The target is a DUF1801 domain-containing protein from Chitinophaga: MPGNINTPQAYIAQLEPARQVPFLRIWHILQQYIPKGFQEQLSYGMPGFVVPHTLYPAGYHADPKLPLPFASLAAQKNYISLYYMGFMDETVLEWFAQQWEQMTGKQPDIGKCCLRFKKTTPVPDALLAQLAAKLTPEQWIGVYEKGLGR

The starting nanobody, numbered sequentially along the chain, is: QVQLVESGGGSVQAGGSLRLSCAASGTTLSDYNLGWFRQAPGKEREGVAALITNDDTAYYADSVKGRFTVSLDNAKNTVYLQMNSLKPEDTALYYCAASTWPFVRVGYEKEYNYWGQGTQVTVSA

Here is the predicted structure of the unmutated complex.
Amino acid sequence: MPGNINTPQAYIAQLEPARQVPFLRIWHILQQYIPKGFQEQLSYGMPGFVVPHTLYPAGYHADPKLPLPFASLAAQKNYISLYYMGFMDETVLEWFAQQWEQMTGKQPDIGKCCLRFKKTTPVPDALLAQLAAKLTPEQWIGVYEKGLGR
Amino acid sequence: QVQLVESGGGSVQAGGSLRLSCAASGTTLSDYNLGWFRQAPGKEREGVAALITNDDTAYYADSVKGRFTVSLDNAKNTVYLQMNSLKPEDTALYYCAASTWPFVRVGYEKEYNYWGQGTQVTVSA
């Protein structure tokens, strides 16, 4: 099944067709609204967006050969996981949770920068678009370095 | 204050099993990604396993795949390393570690913020 998964497109193509539809809805929002400067590629084996070394030569602190991760999307057994590293900024997280509650009447399922979408989870496309556009690469680098104590 | 304490180490003959435990205080382990490392005498510390607690996905070093299993018991706030089919080469001081990063890989020590003191495992031929 997952043989030569080396691009976001290949990852998505390996999903069962019924799972592709909800995944692509979220993925296309990310592709459309993630700010310029981030680069689309696999990140930790998942379709994602990173800060390329041309913009952040230091790269990822745990493995500098890797570009700094920002966001990624995974199809899990029973849900879709959106990893959005901008949630490390408490202001971003609080804003998103408040907006999500206003639109859905419920708290979002977020832990460790991971927003989970179960089959019954409403997908508030406009809010996801706002989240995707929330941080530029420079702003994300700032949040990241603050988290490292730099 | 986050504290991690390993237990369950000991001596066992080759082919035997041990289960290591790592209990946490001052935090909830499901809020972190988790890892196990080991250091044999005269060698550098190496990764054994990593657990992504958001989706319960585990990764293992090649040398332990199929023999070791990592799991988290949320009710006991304890992560386990079940070690089966133990070999003399598994003799080491075993450490648990916790990470505030959304992802971790096996053996990437800089991804882990908190570490236990270690528990000794000795496997005799």

All structures and binding changes here are computed by a model that scores predicted interfaces, and none is measured.

The first variant is N54→H, in the nanobody's CDR2, and predicted affinity rises. The asparagine hydrogen-bonds to the target's K112 and to the backbone of its G111. Histidine keeps the G111 bond, gives up K112, and lies along the target loop from D109 to G111, bonding to D109. A ring that can both pack and hydrogen-bond plausibly suits this loop. The variant becomes the best design so far.

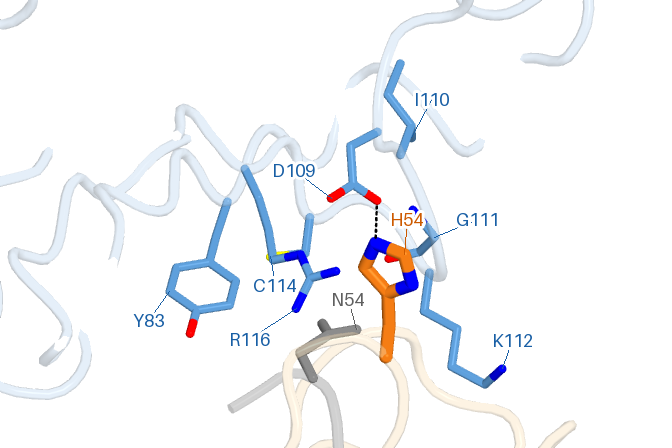
N54→H near the target's D109, G111 and K112, with the old side chain in gray, the new one in orange and target residues in blue. Only one of the repeated predictions is pictured each time, with dashes for its possible hydrogen bonds; only those that persist from model to model count as bonds in the text.

With T57→S/F103→W, the design is predicted to bind far worse, and both substitutions are dropped. In CDR2, T57 had rested against the target's Q76, while F103 in CDR3 sat among the target's Y44, M46, Y83 and M85. The model now finds no convincing placement for the nanobody. Tryptophan may be too bulky for that hydrophobic patch, though the effect of the serine cannot be separated out.

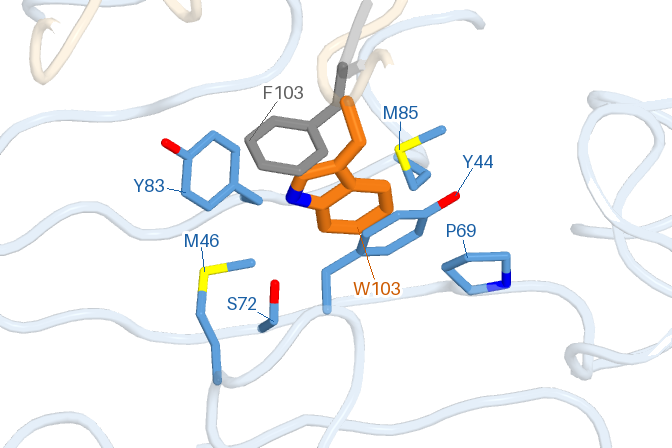
F103→W among the target's Y44, M46, Y83 and M85.

H54→Y is inferior by the score. Tyrosine covers the same target loop as histidine, still bonds to D109, and also packs against the target's R116. These contacts offer no clear reason for the decline, a reminder that touching more of the target need not help. Histidine stays.

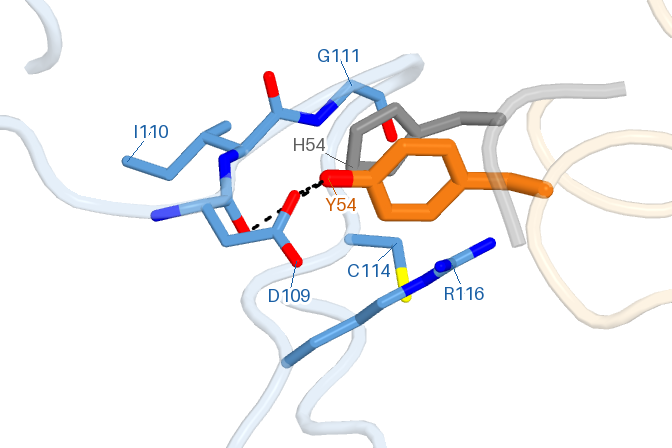
H54→Y beside the target's D109, I110, G111 and R116.

Next comes R105→K/Y108→E in CDR3, and predicted affinity falls. Lysine leans on the target's Y44 as arginine did. Glutamate, however, loses the tyrosine's packing against the target's A62 and D63 and only grazes A62. Placing a negative charge near D63 may add to the cost, but either substitution could contribute, and neither is kept.

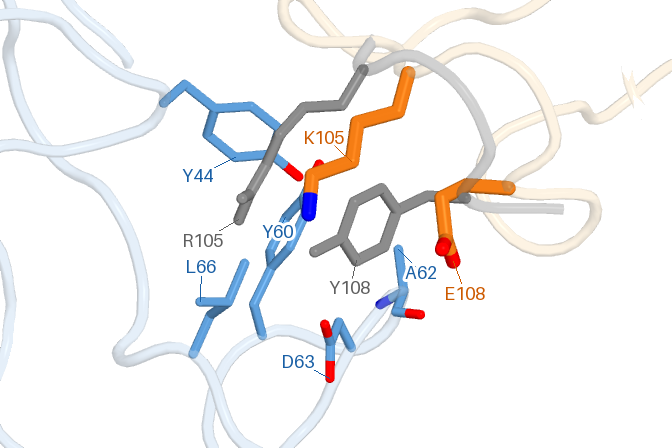
R105→K/Y108→E with the target's Y44, A62 and D63.

W101→G, also in CDR3, is far less likely to bind, by the model. The tryptophan had hydrogen-bonded to the target's Y60 and spread across its H61, M88, Y144 and L148. With glycine, no reliable complex emerges. Removing the side chain takes away nonpolar surface and probably loosens the loop, so W101 remains.

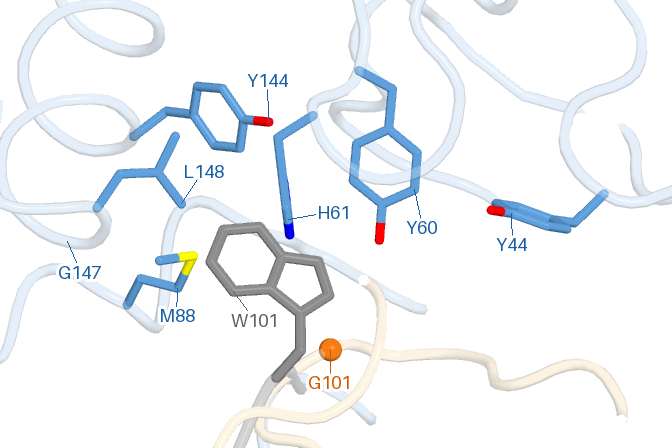
W101→G near the target's Y60, H61, M88, Y144 and L148.

The single substitution Y108→S is predicted to bind worse and is set aside. Serine makes only glancing contact with the target's A62, where tyrosine covered both A62 and D63. Since serine is uncharged, the result suggests that shortening this side chain is costly even without any repulsion.

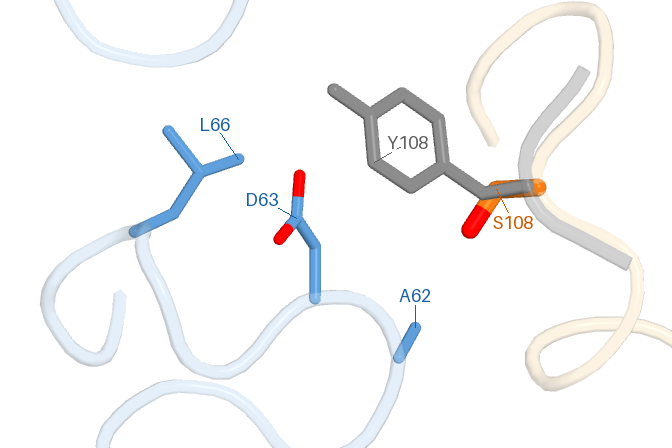
Y108→S beside the target's A62 and D63.

For D55→E/Y108→W, predicted affinity falls. In CDR2, the longer glutamate keeps the aspartate's hydrogen bonds to the target's S81 and Y83 and adds one to Q76, but stops packing against Y83, C114 and R116. The neighboring binder residue H54 loses its bond to the target's D109, and the new tryptophan packs on D63 without covering A62. Either enlargement may disturb the fit, and the best design so far is unchanged.

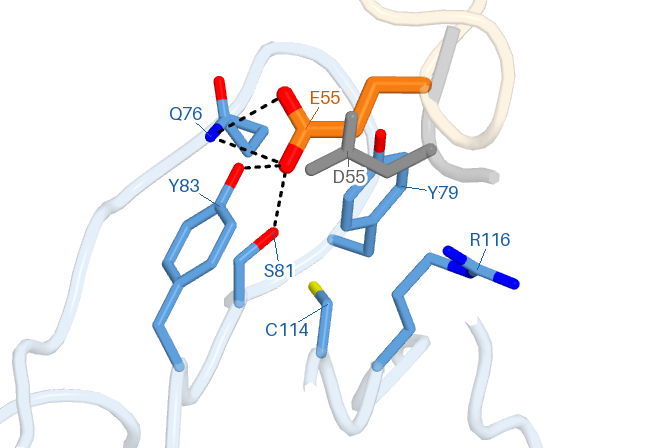
D55→E with the target's Q76, Y79, S81 and Y83.

F103→L is superior by the score. Leucine touches the same target residues as phenylalanine: Y44, M46, Y83 and M85. Nearby, the binder's W101 gains a hydrogen bond to the target's Y44 and loses contact with L148. The contacts alone do not settle the cause, but a smaller, branched side chain may nest more comfortably among these tyrosines and methionines. L103 is carried forward.

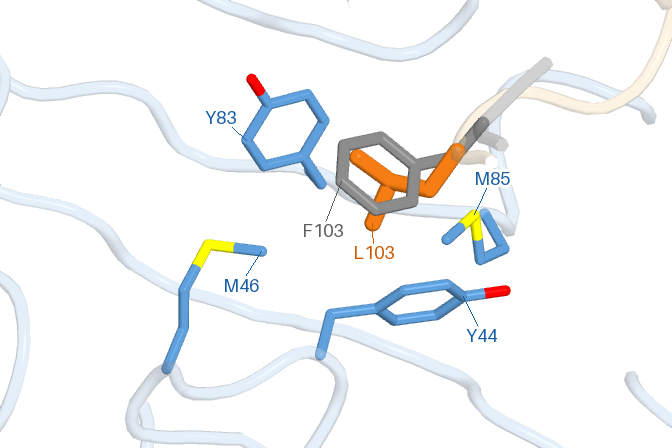
F103→L among the target's Y44, M46, Y83 and M85.

With L103→G, the nanobody is less likely to bind, by the model. Glycine retains just a trace of contact with the target's Y44 and leaves M46, Y83 and M85. The whole nanobody shifts, and its H54 lets go of the target's G111. Filling this patch seems to help hold the binder in position, so leucine stays.

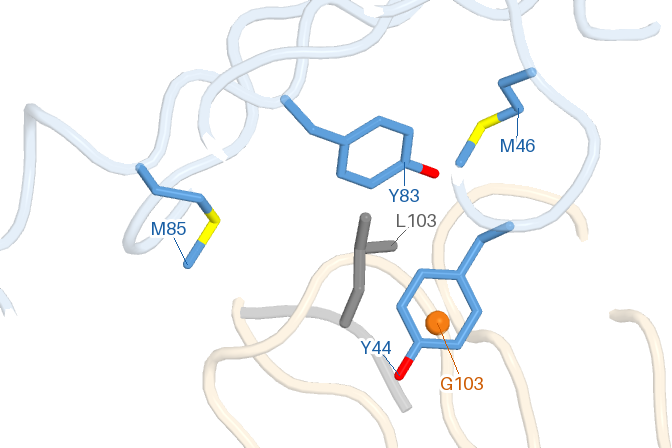
L103→G with the target's Y44, M46, Y83 and M85.

R105→L leaves predicted affinity about the same. Leucine rests on the target's Y44 just as arginine does, which suggests that this contact depends more on the side chain's hydrocarbon portion than on its charge. With no clear gain, R105 is retained.

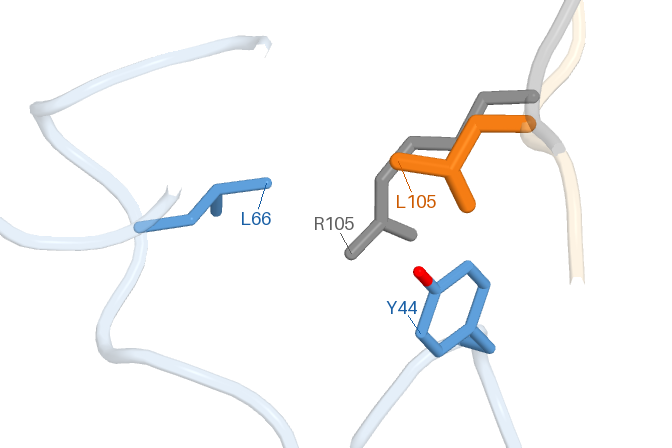
R105→L beside the target's Y44 and L66.

Y108→R is likewise about level by the score. In the best design so far, the tyrosine packs against the target's A62, D63 and L66 and bonds to D63. Arginine only brushes Y44, Y60 and L66, and forms no salt bridge with D63. A new bond from the binder's R105 to the target's Y44 backbone may offset the losses, although the binder's D55 also loses its bond to S81. The substitution is not adopted.

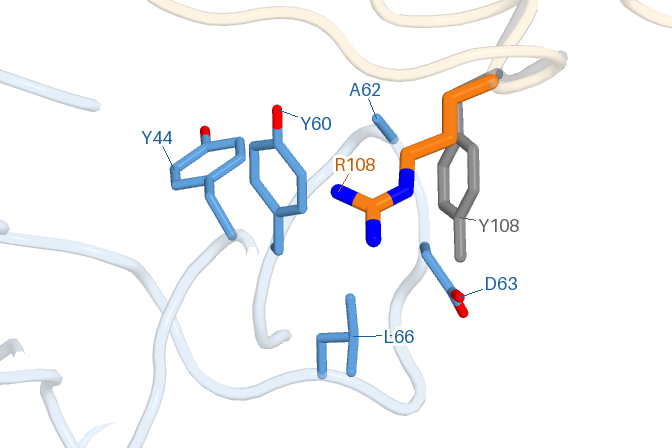
Y108→R near the target's Y44, Y60, A62, D63 and L66.

The variant H54→N/W101→L is predicted to bind better and becomes the best design so far. The restored asparagine trades the target's D109 for a hydrogen bond to K112, and the binder's T53 bonds to K112 again too. Leucine makes only light contact with the target's Y60 and H61, giving up the tryptophan's hydrogen bonds and broad packing.

The contacts do not readily explain this gain, and neither substitution can claim it alone. Asparagine was inferior by the score in the starting design, so its value may depend on its surroundings. The tryptophan is evidently replaceable here, which hints that glycine's problem at 101 was flexibility or the lack of any side chain.

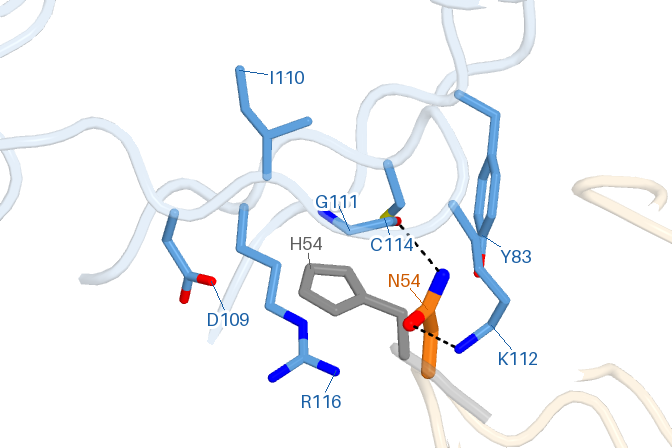
H54→N near the target's D109, G111, K112 and R116.

After D55→V/L103→I, predicted affinity falls steeply. The aspartate had hydrogen-bonded to the target's Q76, Y79, S81 and Y83, and valine's nonpolar side chain cannot do so, leaving only a backbone bond to Y79. Isoleucine, which branches closer to the backbone than leucine, loses the target's M46. Both the polar network and the hydrophobic fit suffer, so the blame cannot be assigned, and both are discarded.

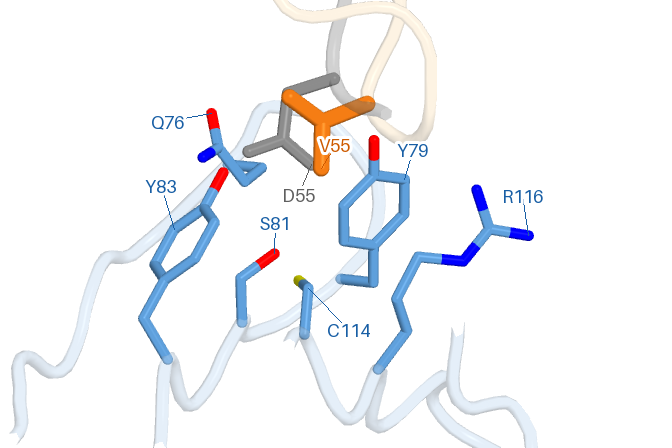
D55→V with the target's Q76, Y79, S81 and Y83.

L103→Y is far inferior by the score. Tyrosine still meets the target's Y44, M46 and Y83 but loses M85, and its hydroxyl gains no hydrogen bond. A long, rigid ring with a polar tip appears to suit this patch poorly, in keeping with the earlier preference for leucine over phenylalanine. L103 stands.

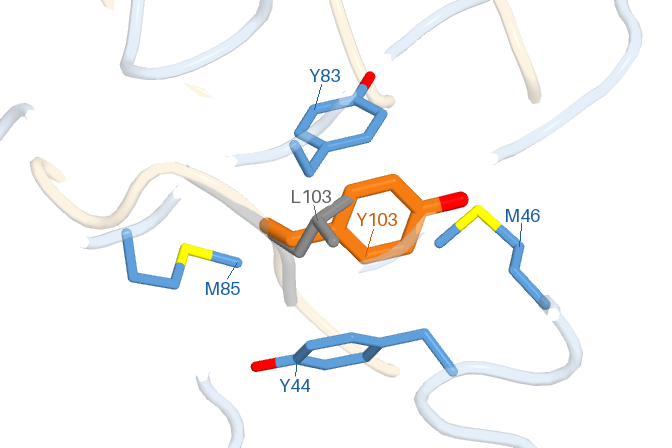
L103→Y among the target's Y44, M46, Y83 and M85.

The combination L34→M/L103→Y is predicted to bind worse than the best design so far. Position 34, in CDR1, has no lasting contact with the target as either residue, and the tyrosine again misses the target's M85. The decline is milder than with tyrosine alone, for reasons the contacts do not reveal. Neither substitution is kept.

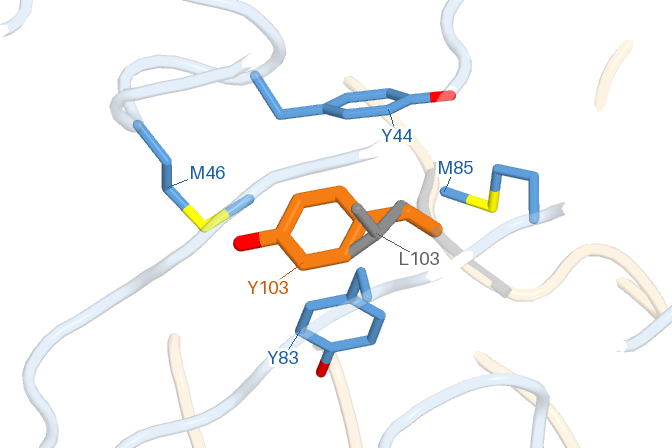
L103→Y, from the L34→M/L103→Y variant, with the target's Y44, M46, Y83 and M85.

With Y32→H in CDR1, predicted affinity holds roughly steady. Both rings only skim the target's K112, so there is probably little to gain or lose in exchanging them. The design keeps Y32.

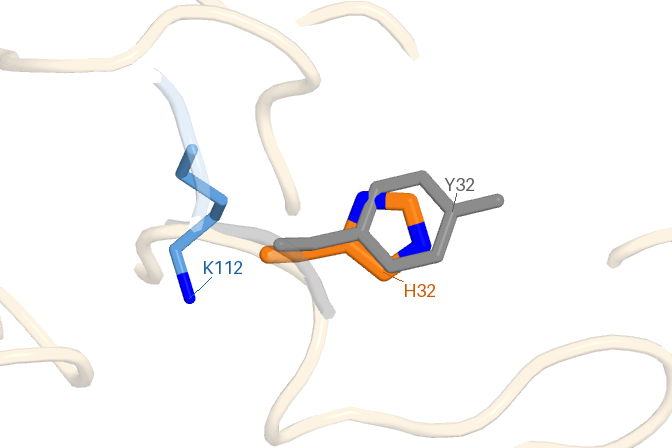
Y32→H beside the target's K112.

S30→D/Y108→L is more likely to bind, by the model. In CDR1, aspartate preserves the serine's backbone hydrogen bond to the target's K112, and its negative charge may be welcome near that lysine. Leucine packs against the target's A62 and D63, though it loses L66 and the tyrosine's bond to D63. The binder's N54 also gains a hydrogen bond to the target's R116. The share due to each substitution is unknown, and they go forward together.

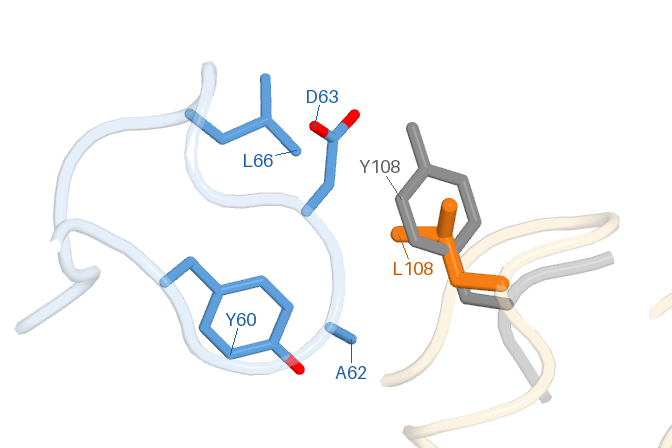
Y108→L near the target's A62, D63 and L66.

E111→Q, in CDR3, is predicted to bind far worse and is rejected. The glutamate hydrogen-bonds to the target's Y60 and packs against Y60 and A62. Glutamine has nearly the same shape, yet the model can no longer place the nanobody with confidence. The charged carboxylate likely matters, either as a stronger acceptor for the tyrosine hydroxyl or as a support for the CDR3 loop.

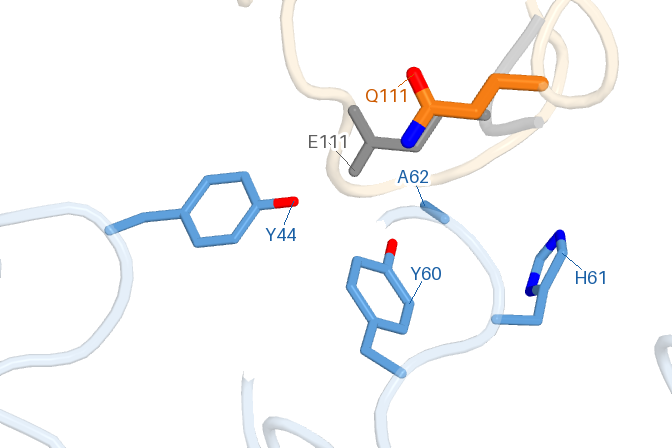
E111→Q beside the target's Y60, H61 and A62.

The best design overall carries S30→D/W101→L/F103→L/Y108→L, with position 54 back at asparagine. It is predicted to bind far better than the starting nanobody, and the model is confident in its interface.

Its sequence is: QVQLVESGGGSVQAGGSLRLSCAASGTTLDDYNLGWFRQAPGKEREGVAALITNDDTAYYADSVKGRFTVSLDNAKNTVYLQMNSLKPEDTALYYCAASTLPLVRVGLEKEYNYWGQGTQVTVSA

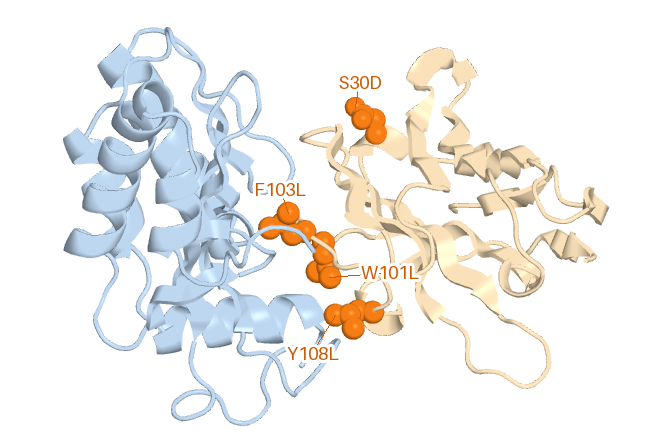
The whole final complex, with the target in pale blue, the nanobody in pale orange and side chains that differ from the start as orange spheres.

Against this target, the predictions favor a medium-sized hydrophobic side chain at binder position 103, set among the target's Y44, M46, Y83 and M85. Leucine does best of those tried, ahead of phenylalanine, while glycine and tyrosine are disfavored. Tryptophan and isoleucine also fare badly, although only paired variants test them. Next door, the binder's P102 extends the packing to the target's M88 and C113.

The predictions also favor keeping the binder's acidic residues E111 and D55. E111 bonds to the target's Y60, and even glutamine is a poor replacement. D55 engages the target's Q76, Y79, S81 and Y83, and the paired variants that lengthen it or make it nonpolar are both inferior by the score. The target's K112 and R116 are met by hydrogen bonds from the binder's D30 backbone, T53 and N54. Position 54 can hold asparagine or histidine depending on context, with tyrosine less favored than histidine.

Elsewhere the model allows more freedom. Binder position 101 accepts tryptophan or, alongside N54, leucine, but not glycine. Position 108, facing the target's A62 and D63, accommodates tyrosine, arginine or, alongside D30, leucine. Serine is best avoided there, and the paired variants with glutamate or tryptophan also do worse. The substitutions tried alone at binder positions 32 and 105 make little difference. Overall, the predictions favor side chains that fit the target's hydrophobic patch and preserve the polar contacts around it, and they give no reward for bulk alone.